Engineer: The target is the [ribosomal protein bS18]-alanine N-acetyltransferase from Thermodesulfobacteriota: MKWCLRQMTASDLPQVVAIERSCYPQPWSVDLFQREFDNPLAQLFVCACQDDVIGYLCLWNIAGEVEIHNVATSPQWQRKGVAALLMQALWDYIDKHQIVDRAFLEVRCSNHAAIHLYEKHLFRVTDCRKGYYSNGDGEDALLMCWQRTMD

The starting design is a 66-residue minibinder: VVVRDYDRAYVEYLQQLLEIYPELSGLGRDEVRAKIRVFREYFRENVFTKSPEEILADVVARMARV

Structure prediction before any mutation:
């Protein structure tokens, strides 16, 4: 069975929203996703199996700084390498866009699975902000960053 | 696996910022980075205590100064 990386399209949104709702307690709305399509800075990728969306990656490229805003895998496809393939879409993008010299994200310090994934992909913690997330007592944010090194 | 927890409000405000501050698209790389750093820092310090309208208005004013 062959998985495919491609750009997200508006026809993917019903499946993307279903995954989003299953993965996050405060999911992105359909409207937020639709606004991403109108945004020239945004890059939206899906991992698909035939006609099924099994994961997605949402990032912005802001003057050569990539912000990773959302990475999700359909629950039934978790632990099967979909997240690693989505990270490959990130690296393919960065390789095509040599003006990109860093990428970064913010993640709850309790999200150990996400932190571990990002550390395996050459991101490292560069900052910690205590009490960052709205409505959360003691919810700290980690800033994790990758930086291009070969020039 | 759930692999990211960016605050949804951050992304919503960033989208709105581009709507209300379109001048960013005509600026050089270093200036865009400096202005967006202002937004990131302001959001982190104020998201719990200020309304979206206050945050965006304050951020636009602060970004205009850098």
């Amino acid at each position: 069975m062959k998985w495919c990386l491609r750009q997200m399209t508006a026809s993917d949104l019903p499946q993307v929203v279903a995954i989003e709702r299953s993965c996050y307690p405060q999911p992105w709305s359909v409207d937020l996703f639709q606004r991403e399509f109108d945004n020239p800075l945004a890059q939206l990728f899906v991992c698909a199996c035939q006609d099924d969306v099994i994961g997605y990656l949402c990032l912005w490229n802001i003057a050569g700084e990539v912000e990773i805003h959302n990475v999700a895998t359909s629950p039934q496809w978790q632990r099967k390498g979909v997240a690693a393939l989505l990270m490959q879409a990130l690296w393919d993008y960065i390789d095509k866009h040599q003006i990109v010299d860093r990428a970064f994200l913010e993640v709850r310090c309790s999200n150990h699975a996400a932190i571990h994934l990002y550390e395996k992909h050459l991101f490292r913690v560069t900052d910690c902000r205590k009490g960052y997330y709205s409505n959360g007592d003691g919810e700290d944010a980690l800033l994790m960053c990758w930086q291009r090194t070969m020039d | 696996v759930v692999v990211r927890d960016y605050d949804r409000a951050y992304v919503e405000y960033l989208q709105q910022l581009l709507e209300i501050y379109p001048e960013l698209s005509g600026l050089g790389r270093d200036e865009v980075r400096a202005k967006i750093r202002v937004f990131r820092e302001y959001f982190r310090e104020n998201v719990f205590t200020k309304s979206p309208e206050e945050i965006l208005a304050d951020v636009v004013a602060r970004m205009a100064r850098v």

How does it sit?

Analyst: Binder helix 1 runs past target W28, L32, W60 and H69. Helix 3 lies against target I62 and A63, with binder R33 and R40 forming salt bridges to the acidic E65, E67 and D101 patch. All structures and binding effects here are computed, and however plausible, none is measured.

Engineer: We start from that template. Does E12R+R33L+R40E reduce its affinity?

Analyst: Yes, predicted affinity falls sharply, and no reliable pose emerges. Binder R33 and R40 both pair with target acids in the template. Leucine cannot, and glutamate would probably be repelled, though the individual effects are inseparable here.

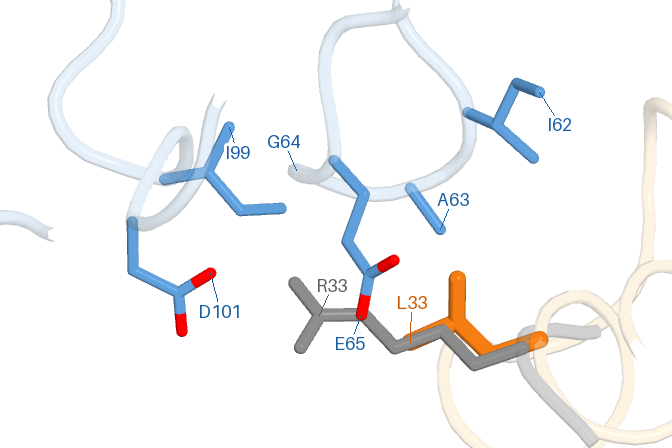
R33L near target A63, E65 and D101, with the old side chain gray, the new one orange and target residues blue. The close-ups each come from a single predicted structure, whose polar contacts are dashed; the discussion ignores those that don't recur across predictions.

Engineer: With Y6N+R29Y+R33L, would the binder hold on more firmly?

Analyst: No, far less firmly in the prediction, again without a dependable pose. The mutations remove the ring lying against target H69 and E106 and both arginines pairing with target D101. Either loss could matter.

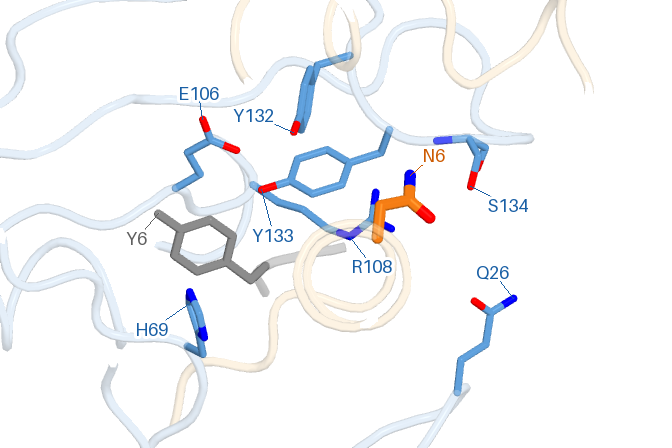
Y6N laid onto the template's pose, near target H69, E106 and Y133.

Engineer: Is the V1T+R29H+R44E variant a stronger binder?

Analyst: No, it is predicted to be weaker. Binder E44 replaces a like-charge encounter with a salt bridge to target R129, but H29 lacks the bridge to target D101, and residue 1 moves from target A113 to Y24. An attractive new charge pair does not guarantee an overall gain.

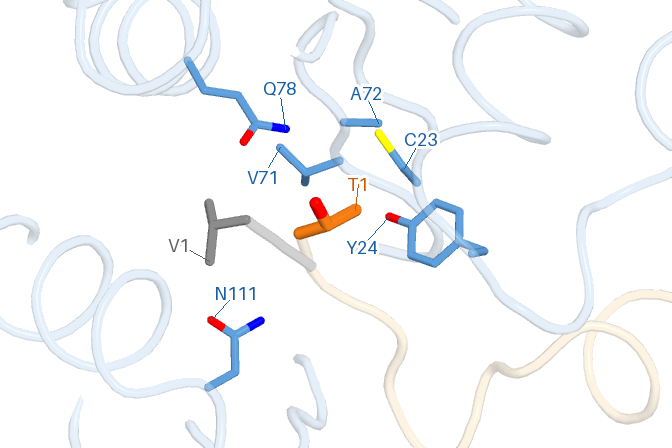
V1T near target C23 and Y24, with the old binder laid onto the new pose.

Engineer: Does R4L+E12L+Q15L lower affinity?

Analyst: Yes, the computed drop is large. Binder position 4 loses target N70, and position 12 only grazes target L32. Binder L15 still meets target R35 and W60 but cannot make glutamine's hydrogen bonds. The added hydrophobic side chains find no new partners.

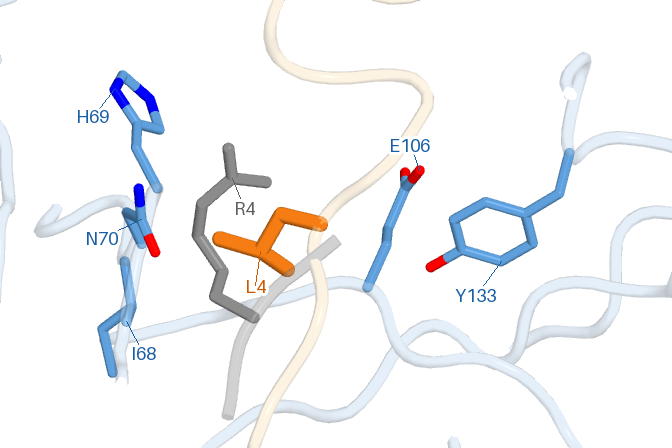
R4L near target H69 and N70, with the old binder laid onto the new pose.

Engineer: Would V3Y+Y6E+R40N give a firmer hold?

Analyst: No, a much looser one is expected. Binder E6 abandons the tyrosine's site around target H69, while Y3 moves to target Y24. Binder N40 hydrogen-bonds to target E67, probably a poor substitute for arginine's salt bridges.

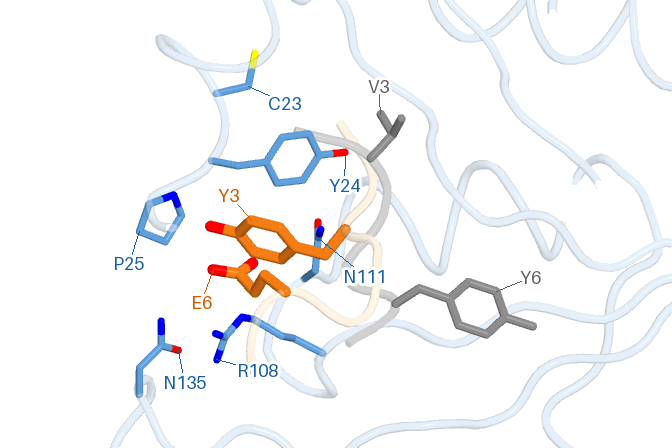
V3Y and Y6E near target Y24 and R108, with the old binder laid onto the new pose.

Engineer: Does D7P+R29P+F48A make a stronger binder?

Analyst: No, a weaker one, as modelled. Binder P7 reaches target Y132, but P29 gives up the bridge to target D101 and A48 loses target S134. Proline also lacks a backbone amide hydrogen, so it may unsettle helix 1.

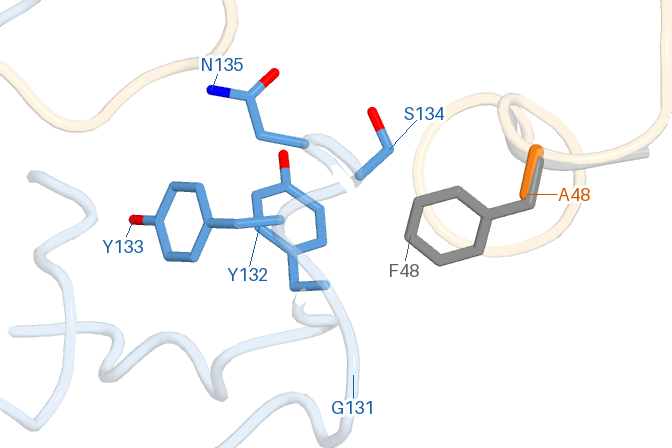
F48A beside target Y132, Y133 and S134.

Engineer: Does R8Q+Q15E+L18K+F43L cost affinity?

Analyst: Yes, heavily by prediction, and the pose becomes uncertain. Judging from the template, binder E15 would put a negative charge beside target E36, and K18 a positive one against hydrophobic target L41 and W60. Both look unfavorable.

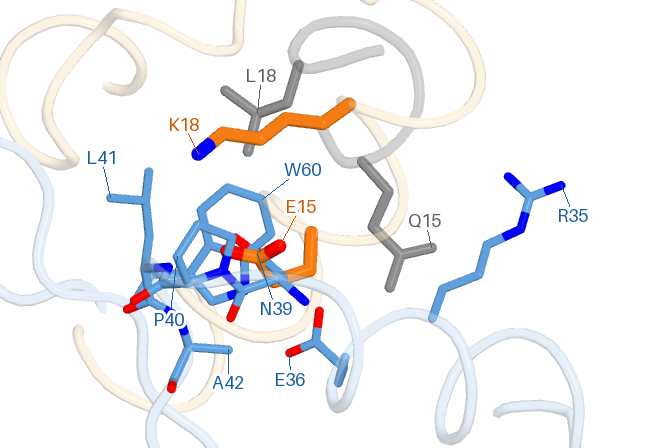
Q15E and L18K laid onto the template's pose, near target E36, L41 and W60.

Engineer: With Y6S+Y10V+F48Y, would the grip be firmer?

Analyst: No, it is computed to be far looser, with no trustworthy pose. Helix 1 sheds two large rings, and valine cannot reproduce binder Y10's hydrogen bond to target E67. The effect of F48Y cannot be separated out.

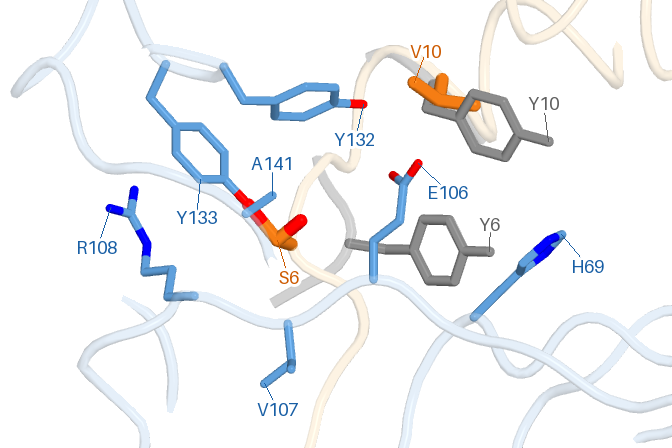
Y6S and Y10V near target H69, E106 and Y133.

Engineer: Is V1R+V3T+Q15M a stronger binder?

Analyst: No, it is predicted to bind about as well. Binder residues 1 and 3 lose their contacts, suggesting those are dispensable. Binder M15 trades hydrogen bonds for packing along target L32, R35, E36 and W60, so this position need not be polar.

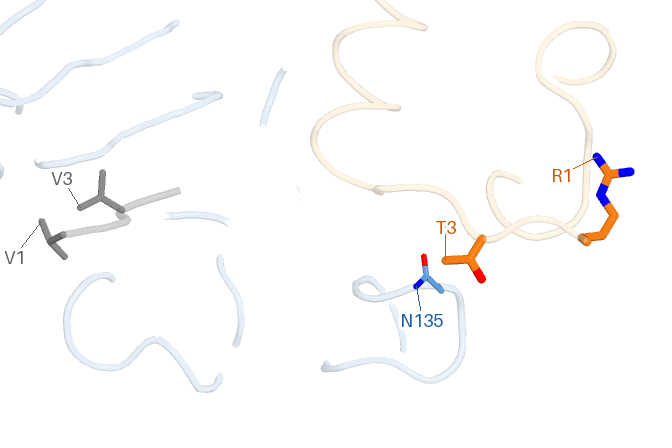
V3T and V1R with target N135, the old binder laid onto the new pose.

Engineer: Does Y6V+D7Q+I36M reduce affinity?

Analyst: No, it raises predicted affinity and becomes the template. The pose shifts: binder V6 rests against target Y132 and Y133, while Q7 hydrogen-bonds to the backbone of target H69, where aspartate had no steady partner. Binder M36 keeps target I62. A smaller, still hydrophobic residue 6 may let Q7 approach, but the credit belongs to the set.

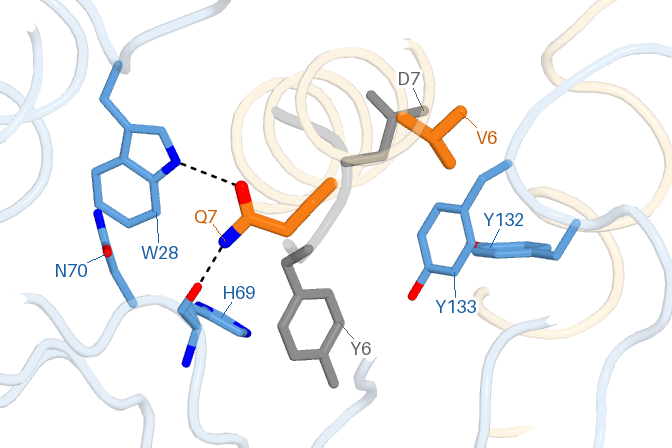
Y6V and D7Q near target H69, Y132 and Y133, with the old binder laid onto the new pose.

Engineer: Would adding V1M+V3L+V32L make the hold firmer?

Analyst: Yes, firmer in the model, so this is the new template. Binder V3 has no lasting contact in the shifted pose, whereas the longer leucine reaches target R108 and Y133. Binder L32 moves from target A63 to I62, and M1 only brushes the surface. Extra hydrophobic reach plausibly helps.

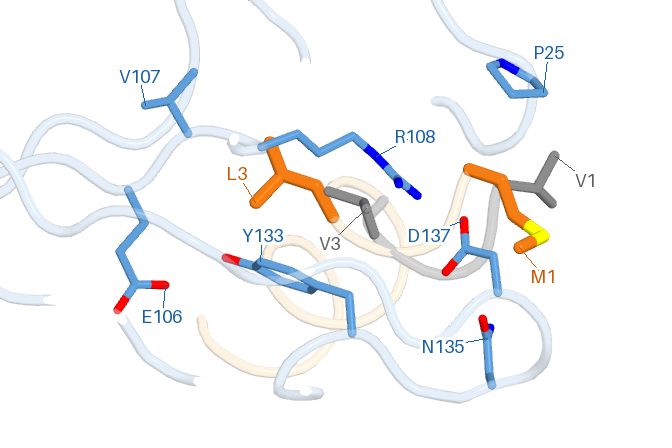
V3L and V1M near target P25, R108 and Y133.

Engineer: Is Y10S+E12P+L18R stronger?

Analyst: No, it is predicted to be much weaker. Binder S10 loses the ring's packing against target W60 and H69 and its hydrogen bond to target E67. Binder R18 meets target N39, but proline at 12 may distort the helix, and the pose moves.

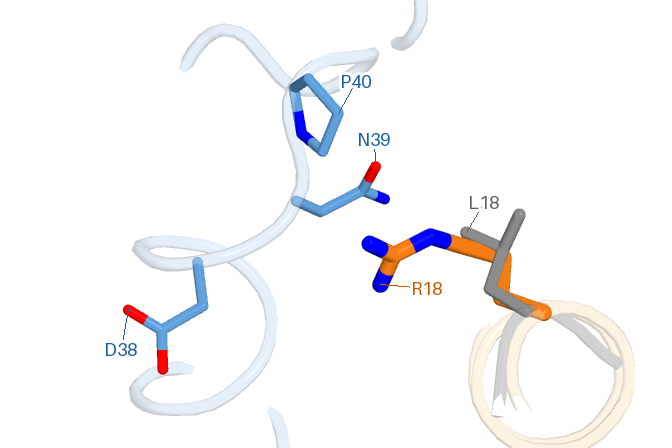
L18R beside target D38, N39 and P40.

Engineer: Does R29P+R37K+F39Y reduce affinity?

Analyst: No, computed affinity stays about level, and the template stands. Binder positions 37 and 39 have no steady contacts before or after. Binder P29 forfeits the backbone hydrogen bonds and the bridge to target D101, so these appear expendable here, perhaps because binder R33 also pairs with that acid.

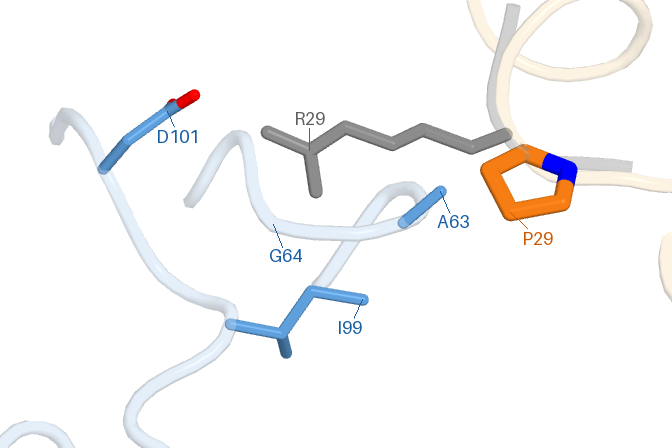
R29P near target A63, I99 and D101.

Engineer: With V2I+E12L+R33Q+M36L, would it hold more firmly?

Analyst: No, less firmly, by prediction. Binder Q33 hydrogen-bonds to the target backbone but loses the salt bridges to target E65 and D101. Binder L36 keeps target I62 yet misses W60. Charge and reach are the likely losses, as positions 2 and 12 change little.

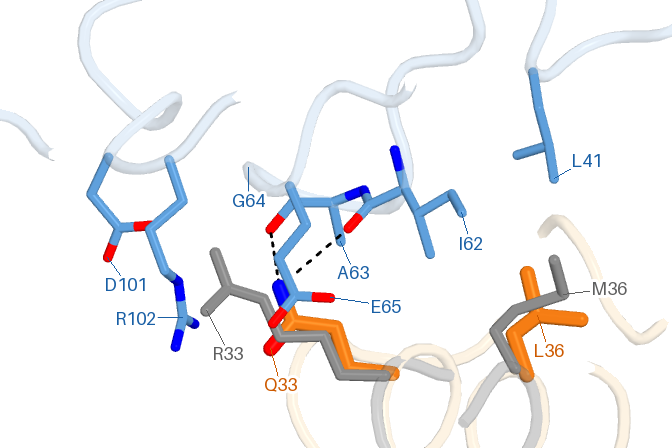
R33Q and M36L near target I62, E65 and D101.

Engineer: Is V2S+G26K+R29P+R44Y a stronger binder?

Analyst: Yes, it is predicted to be stronger, and becomes the template. Binder Y44 lies against target R129 and Y132, with a backbone hydrogen bond to the latter. Arginine's like-charge encounter with target R129 passes to binder R40, as does its bridge to target E106. Binder S2, K26 and P29 make little or no contact, so the tyrosine is the likeliest contributor, though it is not tested alone.

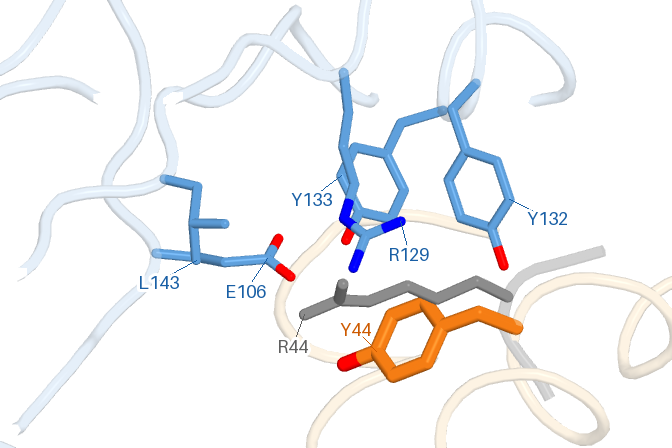
R44Y near target E106, R129 and Y132.

Engineer: Does D5H+Y10N+V11K+P29V lower affinity?

Analyst: Yes, steeply in the model. Binder H5 hydrogen-bonds to target Q26, V29 meets target A63, and K11 bridges to target E36. However, N10 loses the tyrosine's contacts, and lysine brings charge between target W28 and W60, where shedding water is probably costly.

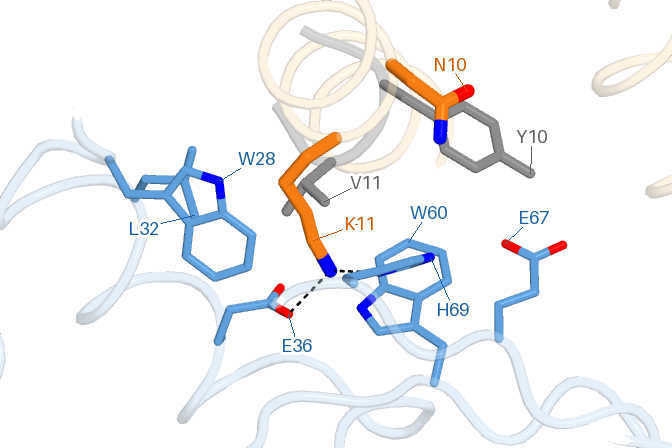
V11K and Y10N near target W28, E36, W60 and H69.

Engineer: Would V6G+V47A+F48W tighten the hold?

Analyst: No, the predicted hold is far looser. Binder W48 hydrogen-bonds to the backbone of target Y132, but A47 loses its faint contact and G6 only skims target Y133. The pose shifts, and binder L3 loses target Y133 too. Glycine may both weaken the helix and leave a gap.

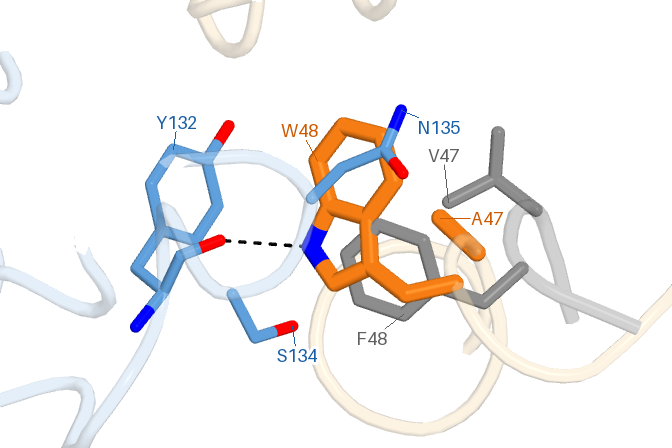
F48W and V47A near target Y132, S134 and N135.

Engineer: Is R4Q+D5M+Q15Y stronger?

Analyst: No, it is expected to be weaker. Binder Y15 packs broadly and hydrogen-bonds to target E36 and N39, while M5 keeps target Q26. But Q4 loses the salt bridge to target E20 and the hydrogen bond to target N70, which may outweigh those gains.

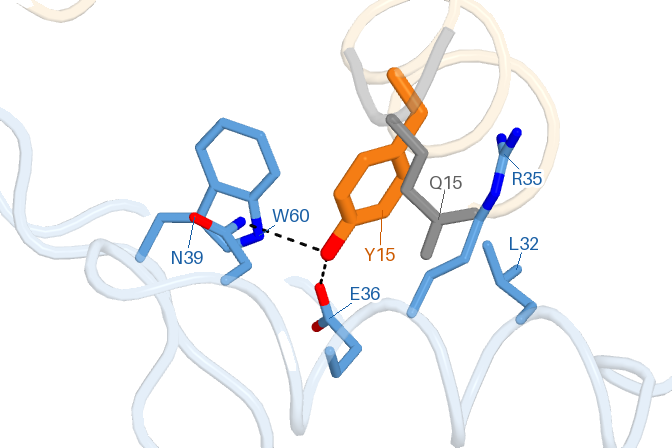
Q15Y near target R35, E36, N39 and W60.

Engineer: Which design comes out best overall?

Analyst: The template combining Y6V+D7Q+I36M, V1M+V3L+V32L and V2S+G26K+R29P+R44Y. It is predicted to bind far better than the start, with a confidently modelled interface: MSLRDVQRAYVEYLQQLLEIYPELSKLGPDELRAKMRVFREYFYENVFTKSPEEILADVVARMARV

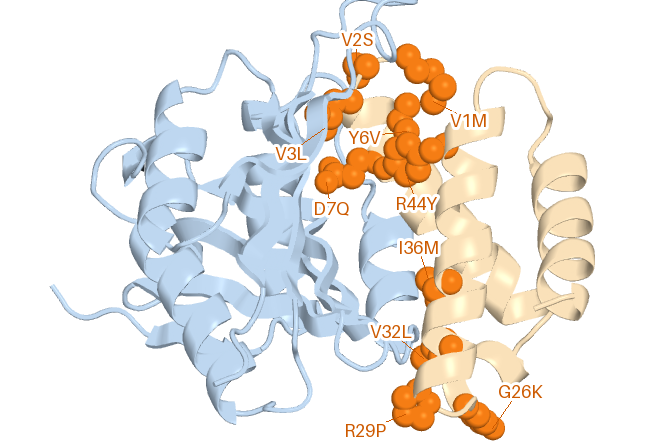
The final complex, target pale blue and binder pale orange, with side chains that differ from the start as orange spheres.

Engineer: What does this target want from a binder?

Analyst: Mutations come in groups, so each preference is an inference. On binder helix 1, the predictions favor leucine at 3 and valine at 6 against target Y133, arginine at 4 for target E20, and glutamine at 7 for the backbone of target H69. Binder Y10 and V11 cover the surface around target W60 and H69, and position 15 accepts glutamine or, in the starting pose, methionine.

On helix 3, they favor leucine at 32 and methionine at 36 against target I62, arginines at 33 and 40 facing the target's acids, and tyrosine at 44 against target R129 and Y132. Binder positions 1 and 29 look more forgiving.

They argue against shrinking Y10, replacing R4, R33 or R40, putting glycine or a polar residue at 6, and introducing prolines into helix 1 or charges at 11 and 18.